Reshaping a nanobody loop against LpqO

The starting design is a nanobody that rests its CDR3 loop against LpqO, a putative conserved lipoprotein from Actinomycetes. All structures here are computer models, and every outcome is predicted from them rather than measured.

Target sequence: MATGVRAALDETATPPAEPAASAEPGIDLDTAGIDAALGTEGRNDGGIYKFSFARADEVTMDDRVLEPAMGVTTAINFQPTGGGKAAINGDFAMTHEEVQPVIQALRAGGIEIVELHNHVLEDEPRLFYLHFWANDDAVQLAQALSEAVKSHDVKPAG

Starting nanobody: EVQLVESGGGLVQPGGSLRLSCAASGRTSRLKTMAWFRQAPGQEREFVAGINLVDGEILYADSVRGRFTNSRDNSKNTLYLQMNSLRAEDTAVYYCAAPEFILRNVADYSEFYEYWGQGTLVTVSS

Predicted structure:
Amino acid sequence: MATGVRAALDETATPPAEPAASAEPGIDLDTAGIDAALGTEGRNDGGIYKFSFARADEVTMDDRVLEPAMGVTTAINFQPTGGGKAAINGDFAMTHEEVQPVIQALRAGGIEIVELHNHVLEDEPRLFYLHFWANDDAVQLAQALSEAVKSHDVKPAG
Amino acid sequence: EVQLVESGGGLVQPGGSLRLSCAASGRTSRLKTMAWFRQAPGQEREFVAGINLVDGEILYADSVRGRFTNSRDNSKNTLYLQMNSLRAEDTAVYYCAAPEFILRNVADYSEFYEYWGQGTLVTVSS
């Protein structure tokens, strides 16, 4: 129980390394298929294929805007597990009304919901964060994730 | 599938005590959070107390903190709510609820719960 959550937190809590000019490890995934499904290009960060989506709406705390680097993002990580499969994890950053549509989309794709929480911040709008996990064909998972991404108000973070 | 069945409700005078039970059956290994909610006539469902089944963390609504105690019997998949110092405003139908994932800091949002019992009535009246 704790091992899976700890591993996911370690992967999601670590800031992505800046890409080196040419020395990133290769990634044994159909990244073109994943990109097509998610509608944006991922980033190879040390052999983990990563996506980040920022809230399209403004999020504030105490009348100050929270920037995406402060963790108000939906993050998706693909770690290759061989044979076109990936272990995926990350977070969805959602408003209250977006939670159920995102859960429905993830479960329709066989993606496990691990935890739903908020930060104990007074953010506006109030955000909820959903941890997820699966290990399956990476392109099929990306297609399911695409439905979940479309279910909340985000845009690629770059 | 998971089924939740509450029991222990009844009529009690102000200042009295009751102990509610919620028995979970079926695929209970998938439950990660269990909670009590209550609903008085004409009111929305209100969070009372919750427990994280993974780490044992317990959360109480401010209105019941210090008077109610949430606990469980791991061997029987049973959640208990000990209610002491009962007041007229505690009169409600009490519901047990659970999702198949962890609810942290958001256990008070009833819409995040997937399984619900039928409820047990608690009446606090002189």
């Amino acid at each position: 129980m704790a091992t899976g959550v700890r591993a996911a937190l370690d992967e999601t809590a670590t800031p992505p390394a800046e890409p080196a000019a040419s020395a990133e490890p290769g990634i044994d995934l159909d990244t073109a298929g994943i990109d097509a499904a998610l509608g944006t290009e991922g980033r190879n960060d040390g052999g983990i294929y990563k996506f980040s989506f920022a809230r399209a709406d403004e999020v504030t705390m105490d009348d100050r805007v929270l920037e995406p680097a402060m963790g108000v993002t939906t993050a998706i990580n693909f770690q290759p597990t061989g044979g076109g499969k990936a272990a995926i994890n990350g977070d969805f950053a959602m408003t209250h009304e977006e939670v159920q549509p995102v859960i429905q989309a993830l479960r329709a794709g066989g993606i496990e919901i691990v935890e739903l929480h908020n930060h104990v911040l007074e953010d506006e709008p109030r955000l909820f964060y959903l941890h997820f996990w699966a290990n399956d064909d990476a392109v099929q998972l990306a297609q399911a994730l695409s439905e979940a991404v479309k279910s909340h108000d985000v845009k690629p973070a770059g | 599938e998971v089924q939740l069945v509450e029991s222990g409700g009844g009529l009690v005078q102000p200042g009295g005590s009751l102990r509610l039970s919620c028995a979970a059956s079926g695929r209970t290994s998938r439950l990660k959070t269990m909670a009590w909610f209550r609903q008085a006539p004409g009111q929305e469902r209100e969070f009372v107390a919750g427990i994280n089944l993974v780490d044992g963390e317990i959360l109480y609504a401010d209105s019941v903190r210090g008077r109610f105690t949430n606990s469980r019997d791991n061997s029987k998949n049973t959640l208990y709510l000990q209610m002491n110092s009962l007041r007229a405003e505690d009169t409600a139908v009490y519901y047990c609820a659970a999702p198949e994932f962890i609810l942290r800091n958001v256990a008070d949002y009833s819409e995040f719960y997937e399984y619900w019992g039928q409820g047990t009535l608690v009446t606090v009246s002189s």

Numbering is sequential along each chain, not by an antibody scheme. Binder Ile102 and Arg104 form backbone hydrogen bonds with a target strand at Val114 and Leu116, and Arg104 makes a salt bridge to target Glu115. Binder Phe101, Leu103, Val106, Tyr109 and Phe112 cover the surface around target Leu116, Phe128 and His96. Binder Glu111 hydrogen-bonds to target His96 and Gln100, while binder Glu114 pairs with target Arg107. Each variant makes one or more swaps in the incumbent, the best design so far.

1. Q: Would F112N be expected to raise or lower binding relative to the starting design? A: Lower it sharply, most likely. Binder Phe112 nestles among target His96, Val99, Leu116 and Phe128, whereas asparagine reaches only Leu116. A small polar side chain probably leaves this largely hydrophobic patch poorly covered.

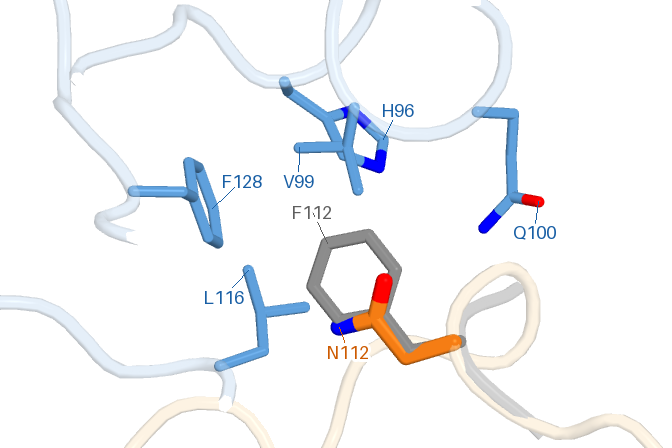
F112N, with the old side chain gray, the new one orange, and target His96, Val99, Gln100, Leu116 and Phe128 blue. The close-ups each come from a single predicted structure, whose polar contacts are dashed; a bond that most other predictions lack is treated as absent in the text.

2. Q: Where does the L103P, E114G variant land relative to the incumbent? A: Far below it, by prediction. Proline only grazes target Leu116, and glycine gives up the salt bridge to target Arg107. Binder Glu100 takes over that pairing, but binder Arg30 brings a like charge near the same arginine, and binder Val106 leaves target Asn118. Either swap could be responsible.

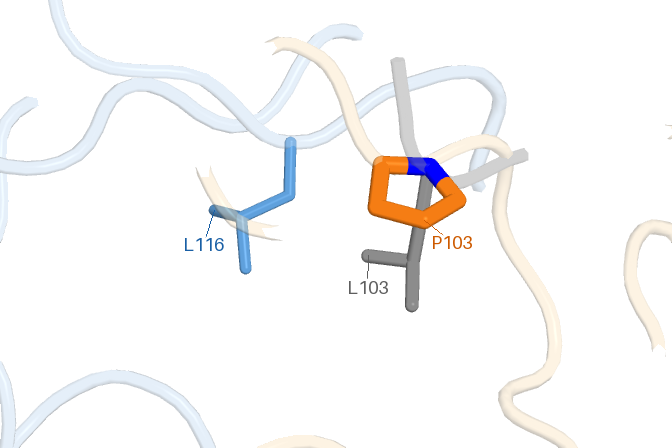
L103P beside target Leu116, with the old binder laid onto the new pose.

3. Q: What is the expected outcome of N105F with F112H? A: Binding is likely much impaired. Binder Asn105 only brushes target Asn118 and Val120 in the incumbent, while Phe112 is well packed. The variant cannot be placed reliably, so its contacts are unknown. Losing the phenylalanine is a plausible cause, though N105F may contribute.

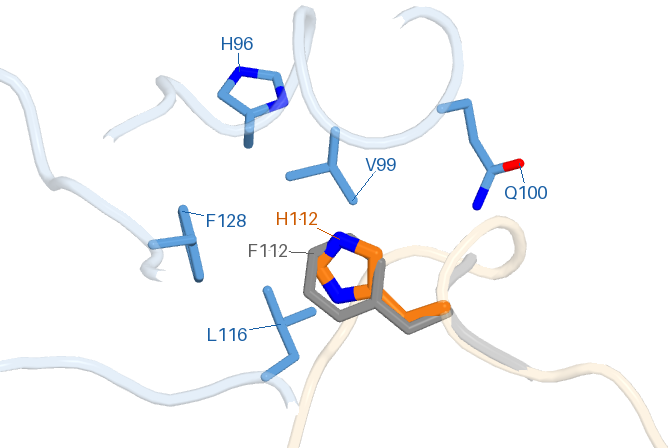
F112H with target His96, Val99, Leu116 and Phe128.

4. Q: Should F112D raise or lower binding? A: It is predicted to lower it greatly. The ring that lies against target Val99, Leu116 and Phe128 is gone, and no dependable pose emerges. Burying a carboxylate among nonpolar groups is costly, which may compound the lost packing.

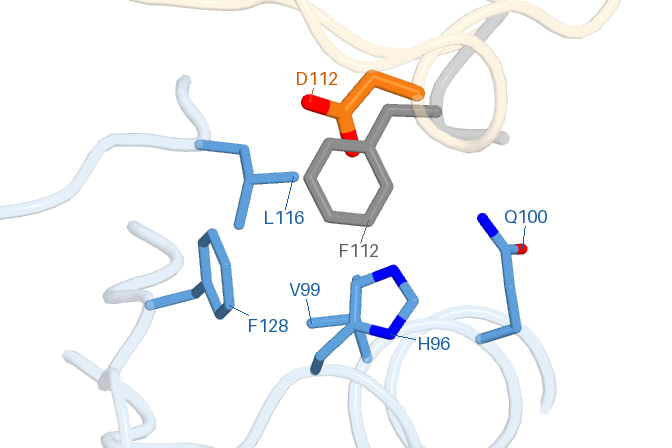
F112D laid onto the earlier pose, near target His96, Val99, Leu116 and Phe128.

5. Q: Where does L103I with V106Y rank against the incumbent? A: Below it, as modelled. Binder Val106 touches target Leu116, His117, Asn118 and Phe128, but tyrosine leans on target Leu121 instead, perhaps because it is too bulky for the original space. The new isoleucine hardly reaches Leu116, and binder Glu111 loses its packing against target His96. Binder Glu100 gains a salt bridge to target Arg107, apparently too little to compensate.

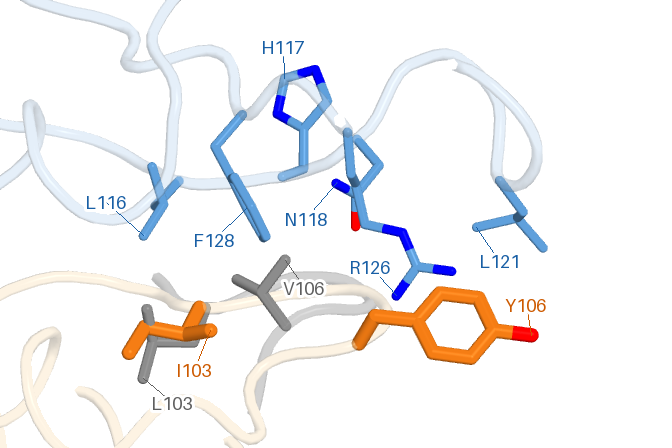
V106Y and L103I with target Leu116, His117, Asn118, Leu121 and Phe128.

6. Q: What outcome is expected from E100V, F112L and E114L together? A: Likely severely impaired binding. The swaps remove the aromatic ring at binder position 112 and both acids near target Arg107, including its salt-bridge partner. The pose becomes uncertain, and these losses cannot be separated.

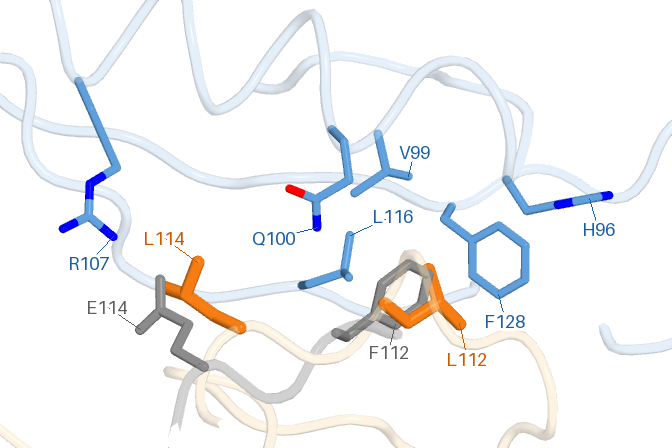
F112L and E114L with target His96, Val99, Arg107, Leu116 and Phe128.

7. Q: Would E100Q, R104L and N105I be expected to raise or lower binding? A: Lower it substantially, most likely. Binder Glu100 and Asn105 make only glancing contact, whereas Arg104 lies along target Glu115 and pairs with its charge. Leucine cannot form that salt bridge, a possible explanation, but the variant has no trustworthy pose to confirm it.

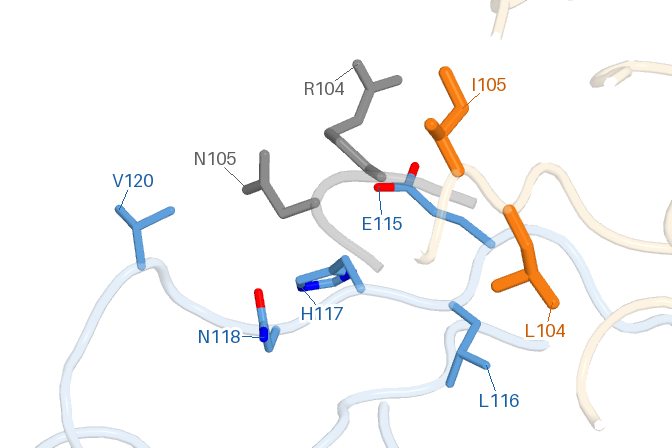
R104L and N105I laid onto the earlier pose, near target Glu115, Leu116, Asn118 and Val120.

8. Q: Where does the F101L, Y109W, F112W variant land? A: Far below the incumbent, by prediction. Binder Phe101 normally covers target Ile103, Ile113, Val114 and Leu116, while binder Tyr109 and Phe112 share target His96 and Phe128. The replacements are all hydrophobic, yet no clear binding mode remains, suggesting that shape matters too.

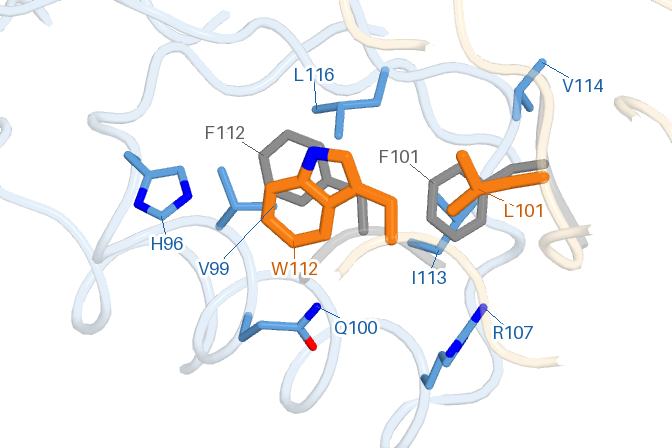
F112W and F101L with target His96, Val99, Ile113, Val114 and Leu116.

9. Q: What is the expected outcome of E100D with E111D? A: Binding is likely improved, and this variant becomes the incumbent. Binder Asp100 forms a salt bridge with target Arg107, which the glutamate only skims. Binder Asp111 keeps the hydrogen bonds to target His96 and Gln100, though it no longer packs against the histidine. The added charge pairing may explain the gain, but neither swap is tested alone.

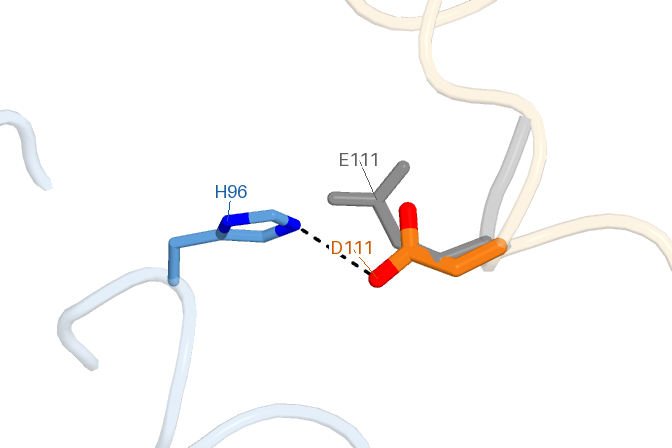
E111D beside target His96.

10. Q: Should A107V raise or lower binding? A: It is predicted to lower it. Binder Ala107 has no lasting contact, while valine reaches target Phe128. Binder Arg104 and Asn105 now meet target His117, and binder Asp100 adds a backbone hydrogen bond to target Arg107. However, binder Ile102 loses its backbone bond to target Val114, and binder Val106 lifts off target Leu116 and His117. In this setting the loop seems to shift at the expense of its strand pairing.

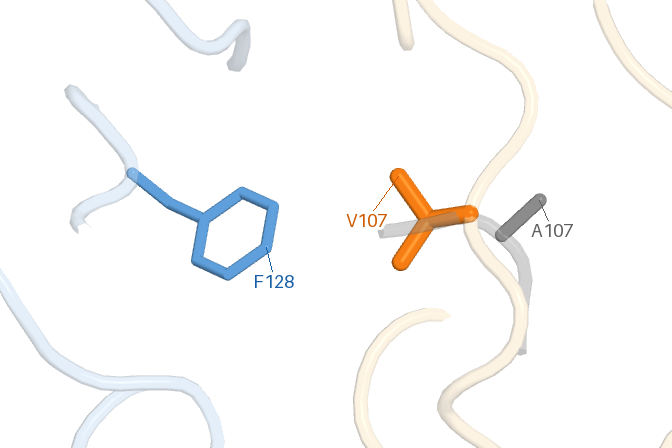
A107V beside target Phe128, with the old binder laid onto the new pose.

11. Q: Where does D111T with E114Y rank against the incumbent? A: Far below it, as computed. Threonine preserves the hydrogen bonds to target His96 and Gln100. Tyrosine trades the salt bridge with target Arg107 for a hydrogen bond to Gln100. That lost pairing is the more visible suspect, although both swaps remove negative charge.

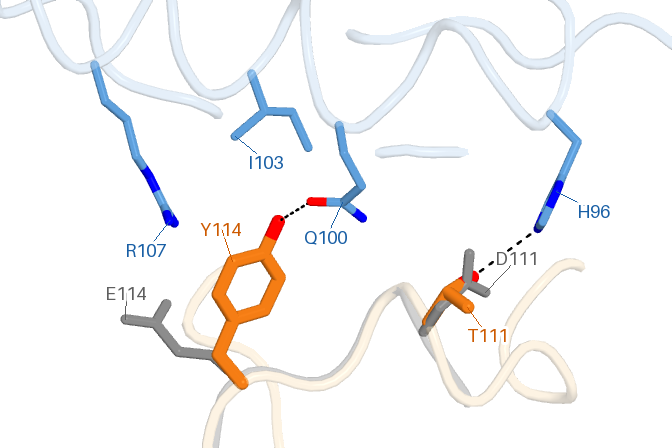
D111T and E114Y with target His96, Gln100, Ile103 and Arg107.

12. Q: What outcome is expected from E114D? A: Likely improved binding, so the swap joins the incumbent. Both acids form a salt bridge with target Arg107, so the contacts alone do not explain the gain. The shorter aspartate may give up less flexibility when it pairs.

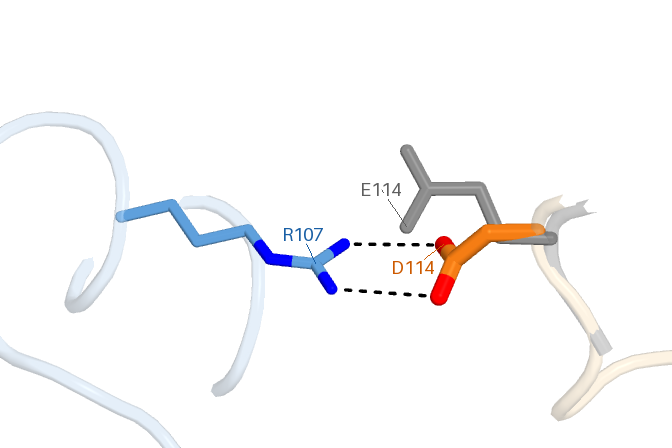
E114D beside target Arg107.

13. Q: Would N105D, Y109E and D114E be expected to raise or lower binding? A: Lower it sharply, most likely. In the incumbent, binder Tyr109 rests on target His96 and Phe128 and hydrogen-bonds to target Arg126, while binder Asn105 is peripheral. Glutamate is probably a poor substitute for that ring. The variant also reverses the favorable E114D and has no settled pose, so the cause may be shared.

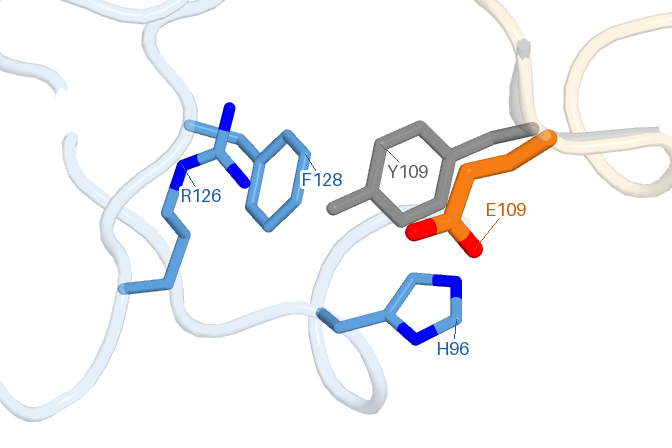
Y109E laid onto the earlier pose, near target His96, Arg126 and Phe128.

14. Q: Where does the A107V, D108G variant land? A: About on par in the prediction, and the incumbent stays. Neither position holds a persistent target contact before or after. Binder Tyr109 loses its hydrogen bond to target Arg126, apparently at little cost.

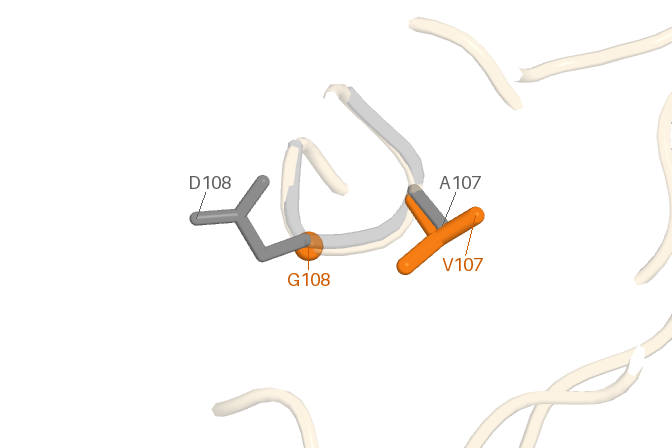
A107V and D108G, with no target residue close enough to draw.

15. Q: What is the expected outcome of R30S, P99V and A107V? A: Binding is likely improved, and all three swaps carry forward. Binder positions 30 and 107 have no regular target contact either way, and the new Val99 only grazes target Arg107, so contacts do not account for the gain. Removing a positive charge or relaxing a proline constraint might help. Binder Val107 does not engage target Phe128 as it does in variant 10, so its effect seems to depend on context.

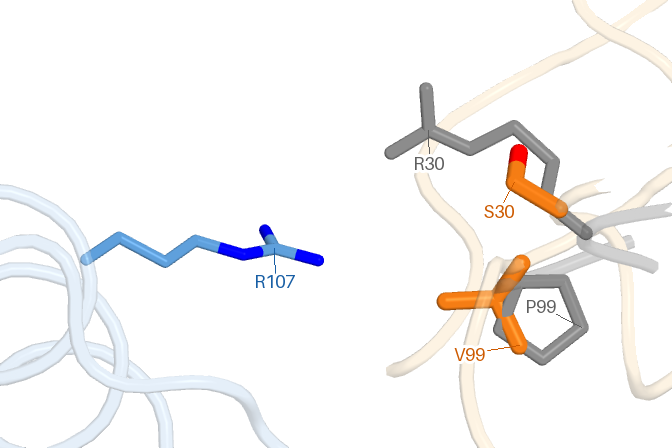
P99V and R30S with target Arg107.

16. Q: Should I102L, L103R and D111Y raise or lower binding? A: They are predicted to lower it greatly. In the incumbent, binder Ile102 pairs with the target strand, Leu103 lies against target Leu116, and Asp111 bonds to target His96 and Gln100. A charge beside Leu116 or a bulky ring beside His96 could be disruptive, but without a reliable pose no single swap can be blamed.

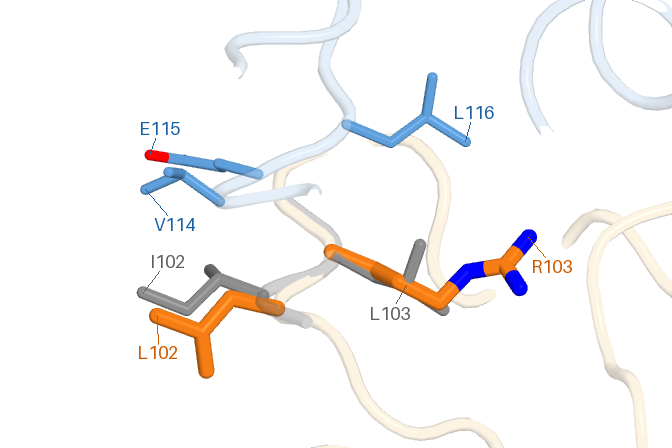
I102L and L103R with target Val114, Glu115 and Leu116.

The best design overall is variant 15, which carries R30S, P99V, E100D, A107V, E111D and E114D. It is predicted to bind far better than the start, and its interface is modelled with confidence.

Final nanobody: EVQLVESGGGLVQPGGSLRLSCAASGRTSSLKTMAWFRQAPGQEREFVAGINLVDGEILYADSVRGRFTNSRDNSKNTLYLQMNSLRAEDTAVYYCAAVDFILRNVVDYSDFYDYWGQGTLVTVSS

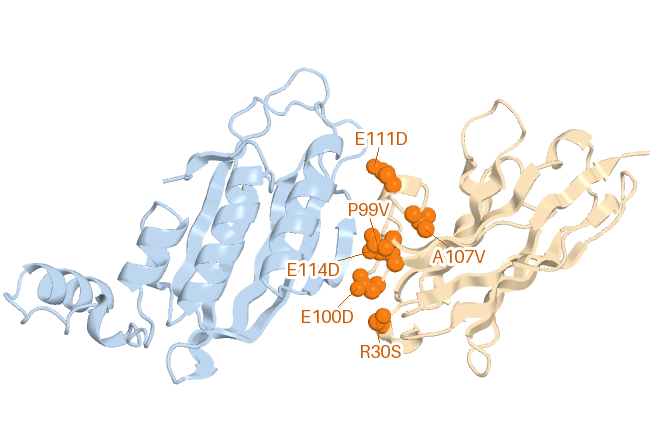
The final complex, with the target pale blue, the binder pale orange and the side chains that differ from the start as orange spheres.

Against LpqO, the predictions favor a CDR3 that pairs its backbone with the target strand through Ile102 and Arg104, with the arginine also meeting target Glu115. Around target Leu116 and Phe128 they favor fitted hydrophobic packing: aromatic rings at binder positions 101, 109 and 112, leucine at 103 and a compact valine at 106. The evidence is firmest for Phe112, since the others change only in combination.

They also favor short acids, with binder Asp100 and Asp114 engaging target Arg107 and binder Asp111 meeting target His96. They disfavor small polar or charged replacements for Phe112, and combinations that remove the acid at 114, replace Arg104 or reshape the hydrophobic side chains. A new contact is not predicted to pay if the strand pairing loosens along with it.